# Designing a minibinder along a strand of an exosporium protein

How does a small protein grip an exposed β-strand? The backbone needs hydrogen-bond partners, while the side chains present a patchwork of greasy and polar groups that must be covered without crowding. This is the problem posed by our target, the exosporium leader peptide from Paenibacillaceae, whose sequence here may be a single domain.

Target sequence: MTQLIDFRTSTNIVLANEGFPATTFPLGTPVAFGQVGLNVTPSDDNGGIRVLIKGEVGLFIFPDLEFDPVFQVDVVRGTTMNDPIISTTFVQYLAEIPGIQDITITAADFNVPPPQAGPLIYTIFATSVNVELGRPGPENFNASAYTG

Starting binder, 93 residues: GVRVYQFQFDDEDTPLEALGVDADAEEVSLSEFLEESENVKVVAQAAQKTADKRKAKGLPVKGTAIITDTDEDGNQKQAITTLEEFLAALAAQ

The binder's first strand pairs with the target's strand from Ile86 to Gln92, and its second helix lies over target Val70, Ile85 and Phe90. Every structure here is computed, and every verdict on binding comes from a prediction about the interface, not a measurement. Each trial mutates the running best, initially the starting binder, and is compared with it.

## The strand and helix around target Phe90

Trial 1. What does Tyr5Phe/Leu59Asn do? Binder Tyr5, in the first strand, pairs its backbone with target Phe90, packs against that ring and hydrogen-bonds to target Gln92. Binder Leu59, in a loop, rests on target Pro84.

Result: Predicted affinity is about the same, and the running best stands. Phe5 keeps the Phe90 contacts but loses the Gln92 bond, and Asn59 only grazes Pro84. Binder Gly1 gains a backbone bond to target Leu94, so gains elsewhere could mask small losses.

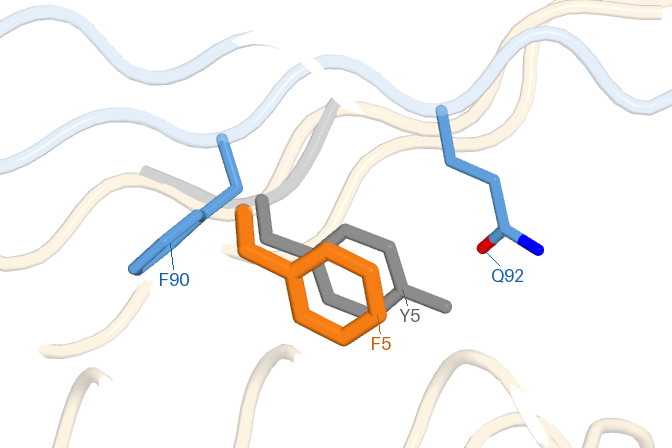
Tyr5Phe beside target Phe90 and Gln92, with the old side chain gray, the new one orange and target residues blue. These views use one predicted model apiece and draw its polar contacts as dashes; the text counts only contacts that most of the models share.

Trial 2. How does Tyr5Asp fare, putting a short acid in place of the ring that meets target Phe90 and Gln92?

Result: The mutation is predicted to destabilize the complex and is dropped. Asp5 still touches Phe90 and bonds to Gln92, so lost contacts do not explain this. A carboxylate probably pays to shed water beside Phe90 and covers it less well.

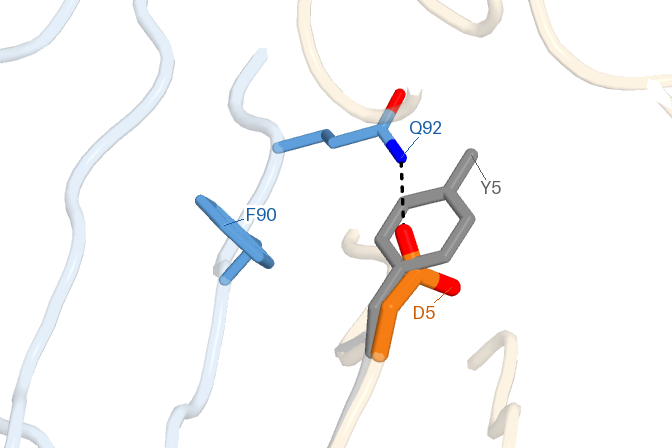
Tyr5Asp with target Phe90 and Gln92.

Trial 3. What follows from Phe7Leu? Binder Phe7, further along the strand, pairs its backbone with target Thr88 and packs against both Thr88 and Phe90.

Result: Predicted affinity is much higher, and this becomes the running best. Leu7 keeps both interactions with Thr88 but no longer reaches Phe90. The contacts alone cannot account for the gain; perhaps the smaller, more flexible side chain relieves crowding while staying hydrophobic.

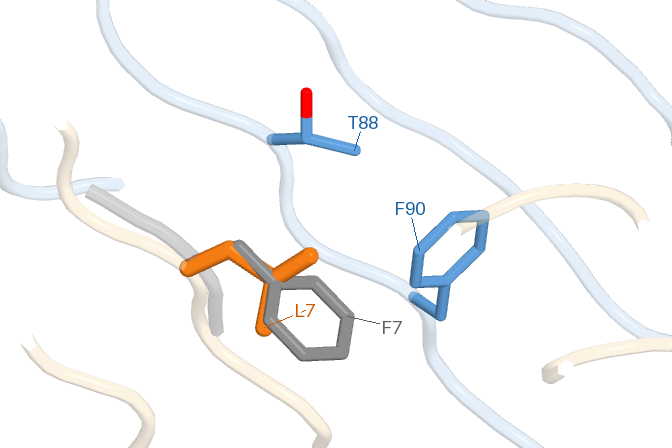
Phe7Leu with target Thr88 and Phe90.

Trial 4. What happens when Ala47Val/Lys53Phe enlarges two side chains on the second helix? Binder Ala47 sits against target Phe90, while Lys53 just brushes target Met81 and Ile85.

Result: The pair is predicted to destabilize the complex and is not kept. Val47 still meets Phe90, and Phe53 packs on target Asn82 and Ile85. Valine may fit the helix poorly, or the ring may be ill suited to a partly polar loop, but the two effects cannot be separated.

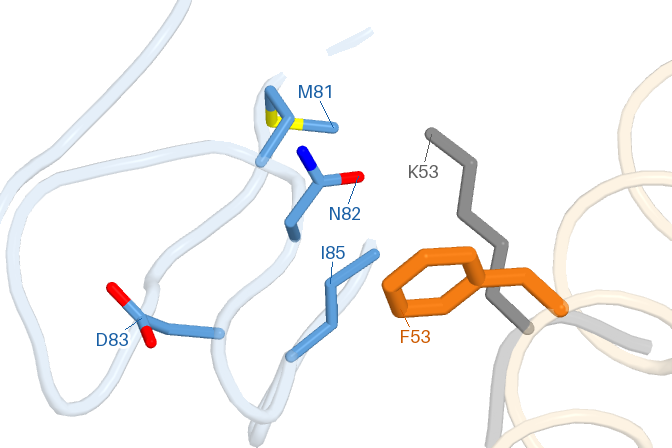
Lys53Phe with target Met81, Asn82, Asp83 and Ile85.

## Along the paired strand

Trial 5. What does one extra carbon do in Val2Ile? Binder Val2, at the start of the strand, packs against target Tyr93.

Result: Predicted affinity hardly moves, so Val2 stays. Ile2 makes the same contact, suggesting that either branched hydrophobic side chain covers what is available.

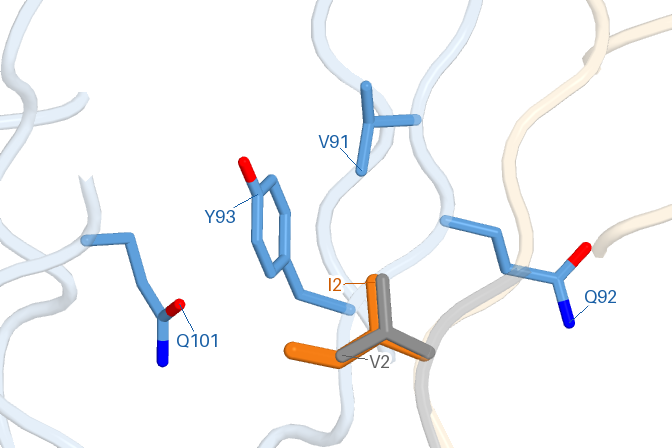
Val2Ile near target Val91, Gln92 and Tyr93.

Trial 6. How does the interface respond to Tyr5Leu/Phe9Tyr? Binder Tyr5 meets target Phe90 and Gln92. Binder Phe9 packs on target Ile85 and Ile86 and pairs its backbone with the latter.

Result: Predicted affinity is far lower, and both mutations are discarded. Leu5 loses the Gln92 bond, while Tyr9 adds a contact with target Ser87. On the helix, binder Asn39 loses its bond to target Asp68, and Val42 and Val43 leave target Val70. The strand mutations seem to unseat the helix, though either could be responsible.

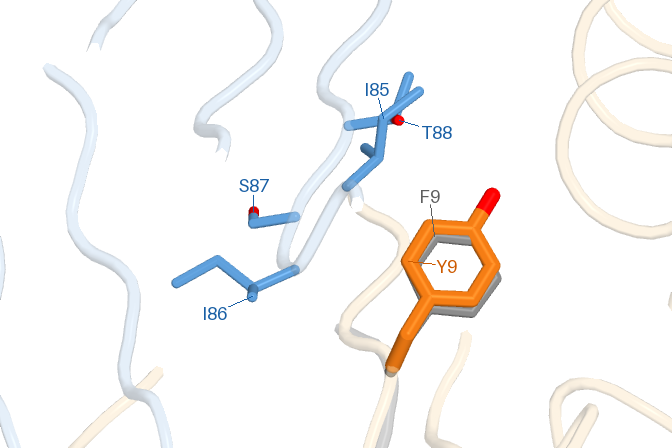
Phe9Tyr with target Ile85, Ile86, Ser87 and Thr88.

Trial 7. What about Tyr5Met/Phe9Val, which replaces the binder's rings on target Phe90 and on target Ile85 and Ile86 with nonaromatic side chains?

Result: This pair is predicted to destabilize the complex severely and is rejected. No reliable binding arrangement emerges, so there are no new contacts to interpret. Shrinking both side chains may remove too much packing.

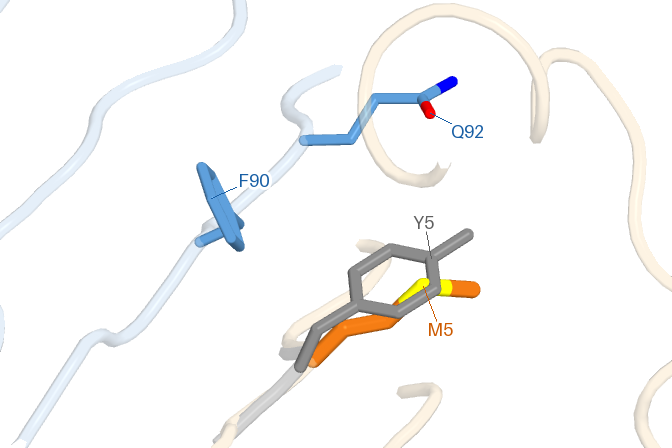
Tyr5Met with target Phe90 and Gln92.

Trial 8. What does Tyr5Phe do alone, removing only the hydroxyl from the binder ring beside target Phe90 and Gln92?

Result: The complex is predicted to be about as stable as before, and Tyr5 is retained. Phe5 keeps the backbone pairing and packing with Phe90 but gives up the Gln92 bond. The ring therefore appears to matter more than the hydroxyl.

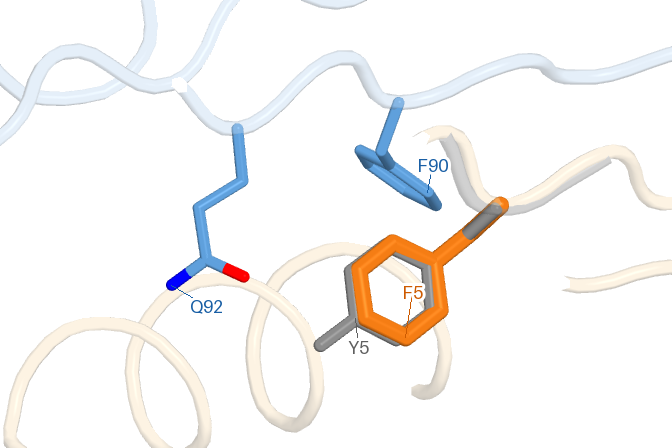
Tyr5Phe with target Phe90 and Gln92.

Trial 9. How does Phe9Met fare on its own, exchanging the binder ring on target Ile85 and Ile86 for a flexible chain?

Result: Predicted affinity is essentially unchanged, leaving the running best as it is. Met9 keeps its backbone bond and packing with Ile86 but loses Ile85. A long nonpolar side chain seems sufficient here, even without aromaticity.

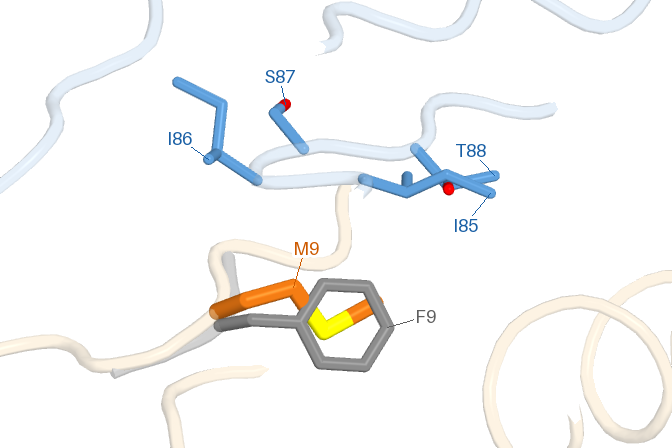
Phe9Met with target Ile85, Ile86, Ser87 and Thr88.

## The strand and its flanking loops

Trial 10. What comes of Val4Ser/Asp13Trp? Binder Val4 packs against target Val91, whereas Asp13, in the loop after the strand, has no consistent target contact.

Result: Predicted affinity is lower, and neither mutation is kept. Ser4 only skims target Phe90 and Val91, and Trp13 finds no lasting partner. Lost hydrophobic packing at position 4 is a plausible cause, although an unpartnered tryptophan may also carry a cost.

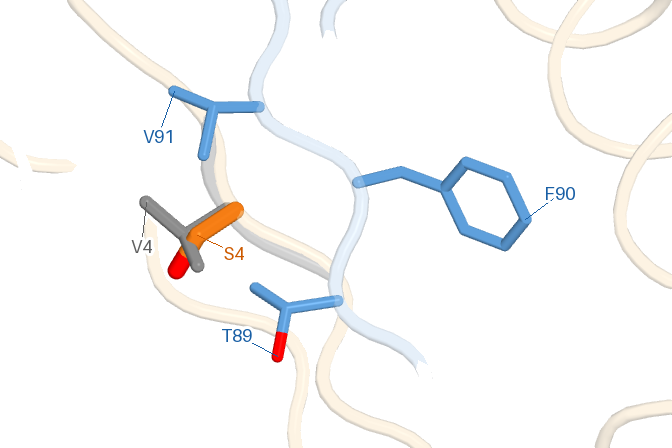
Val4Ser with target Thr89, Phe90 and Val91.

Trial 11. What is the effect of Gly1Lys/Gln8Met? Binder Gly1 lies lightly against target Gln92 and Leu94. Binder Gln8 hydrogen-bonds to the backbones of target Ile86 and Ala108 and packs on Ala108.

Result: The mutations are predicted to destabilize the complex and are set aside. Lys1 remains marginal, while Met8 makes only faint contact with target Ile86 and Ser87. Methionine cannot replace the amide's hydrogen bonds, a likely reason for the loss, though Lys1 is not tested alone.

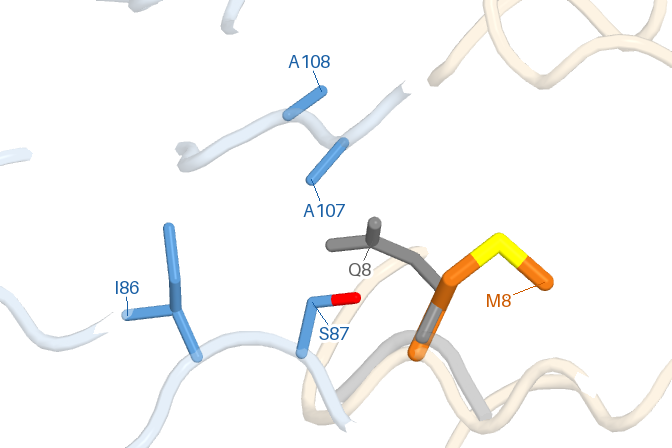
Gln8Met with target Ile86, Ser87, Ala107 and Ala108.

Trial 12. What happens with Leu19Ala, which trims a binder loop residue that only grazes target Thr106?

Result: The prediction shows little change in affinity, so Leu19 remains. Ala19 has no steady contact, and binder Thr14 slips off target Phe110. These peripheral contacts seem to contribute little.

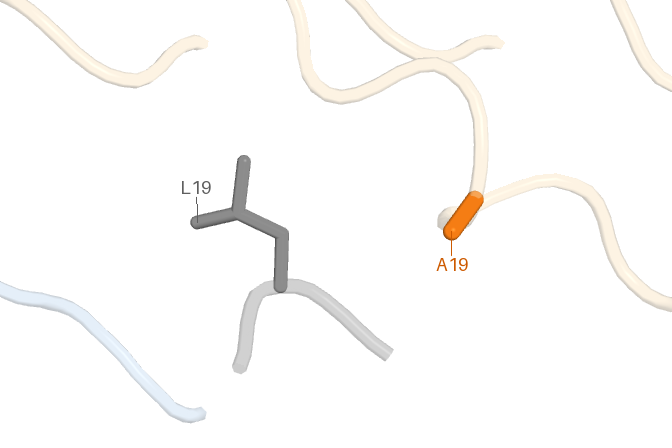
Leu19Ala, with the old binder laid onto the new pose and no target residue near enough to draw.

Trial 13. And what about Arg3Leu/Leu19Ala? Binder Arg3 pairs its backbone with target Gln92, and Leu19 again starts at the fringe of target Thr106.

Result: Predicted affinity falls, and the pair is dropped. Leu3 keeps the backbone bond and adds packing on Gln92, while Ala19 has no steady partner. Since Leu19Ala alone is neutral, suspicion falls on Leu3 or the combination, but the contacts offer no explanation.

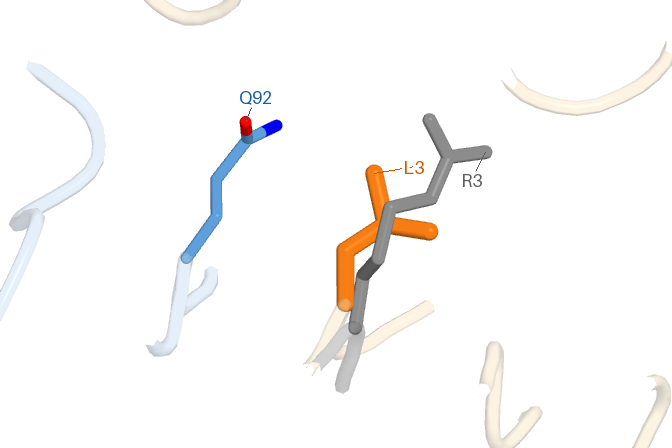
Arg3Leu with target Gln92.

Trial 14. How does Val4Trp/Tyr5Val fare, swapping large and small side chains between neighbors? Binder Val4 rests on target Val91, and Tyr5 meets target Phe90 and Gln92.

Result: The swap is predicted to destabilize the complex greatly and is not adopted. Trp4 spreads across target Thr89, Val91, Ile103 and Ile105. Val5 keeps Phe90 but loses the Gln92 bond, and binder Leu7 stops packing on target Thr88. Tryptophan's bulk, the missing ring at position 5, or both may disturb how the strand sits.

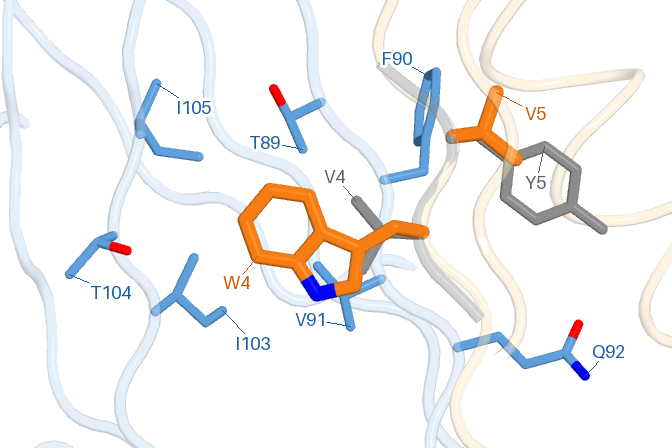
Val4Trp/Tyr5Val amid target Thr89, Phe90, Val91, Gln92, Ile103 and Ile105.

Trial 15. What does Arg3Val do to a binder position that holds target Gln92 through its backbone?

Result: Predicted affinity stays roughly level, and Arg3 is kept. Val3 preserves the backbone bond, so arginine's charge appears dispensable. Valine's preference for β-strands might explain why it is tolerated where leucine seems not to be.

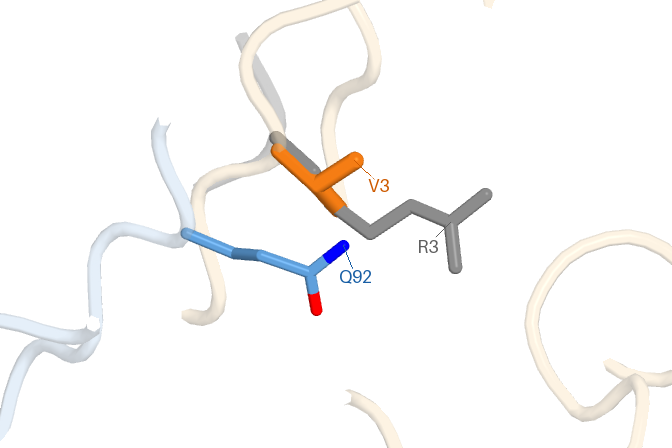
Arg3Val with target Gln92.

## Around target Ile85 and Thr88

Trial 16. What follows from Thr50Val/Lys57Gln on the second helix? Binder Thr50 packs on target Ile85. Binder Lys57 hydrogen-bonds to the backbone of target Asn82 and lies against Asn82 and Asp83.

Result: The pair is predicted to stabilize the complex and becomes the running best. Val50 packs on both Ile85 and Thr88, while Gln57 keeps only the hydrogen bond. Binder Lys53 gains a bond to Asn82, and binder Asp11 now touches target Phe110. Replacing a hydroxyl with a methyl plausibly suits the nonpolar surface of Ile85, but neither mutation can take sole credit.

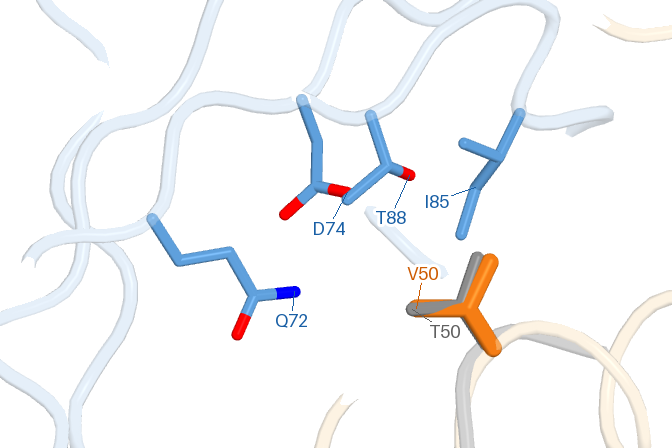
Thr50Val with target Gln72, Asp74, Ile85 and Thr88.

Trial 17. What does Leu7Val/Gln8His do? Binder Leu7 packs on target Thr88 and makes backbone bonds to Ser87 and Thr88. Binder Gln8 bridges the backbones of target Ile86 and Ala108.

Result: Predicted affinity is lower, so the running best stands. Val7 keeps Thr88 but loses the Ser87 bond, and His8 makes neither of glutamine's bonds. Binder Gln6 also loses its bond to target Thr106, and binder Asp11 leaves target Phe110. The broken hydrogen-bond network is a likely cause, though valine may also be too short.

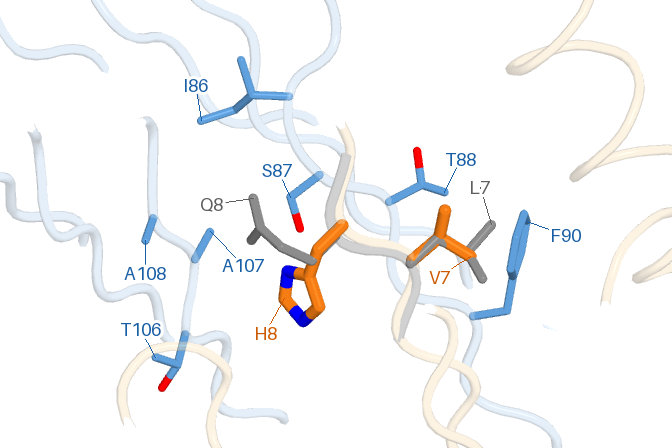
Leu7Val/Gln8His with target Ile86, Ser87, Thr88, Phe90, Thr106, Ala107 and Ala108.

## What this target wants from a binder

The best design carries Phe7Leu/Thr50Val/Lys57Gln. Its interface is modelled with confidence, and its predicted affinity is much higher than that of the starting binder.

Best design: GVRVYQLQFDDEDTPLEALGVDADAEEVSLSEFLEESENVKVVAQAAQKVADKRKAQGLPVKGTAIITDTDEDGNQKQAITTLEEFLAALAAQ

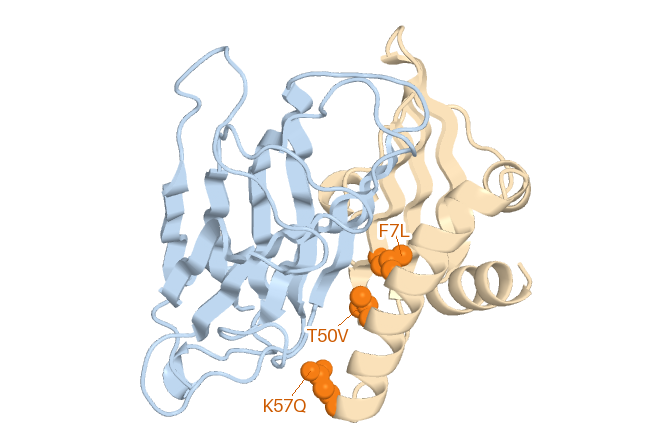
The final complex, with the target pale blue, the binder pale orange and side chains that differ from the start as orange spheres.

The predictions favor a strand whose backbone pairs with target Ile86, Thr88, Phe90 and Gln92 through binder positions 9, 7, 5 and 3. They favor an aromatic ring at binder position 5 and leucine over phenylalanine at 7, while position 9 accepts phenylalanine or methionine. Modest hydrophobic residues suit positions 2 and 4, against target Tyr93 and Val91. Glutamine at 8 appears valuable for reaching the target's backbone, although it is only ever replaced alongside another mutation.

On the helix, the favored design lays small nonpolar side chains over target Val70, Phe90 and Ile85, and offers polar ones to the loop around target Asn82. Val50 and Gln57 are supported as a pair.

The predictions argue against aspartate at binder position 5 and, less directly, against removing that position's ring or the amide at 8. They also discourage adding bulk merely to gain contacts: designs with Trp4 or Phe53 touch more of the target at those positions, yet have lower predicted affinity.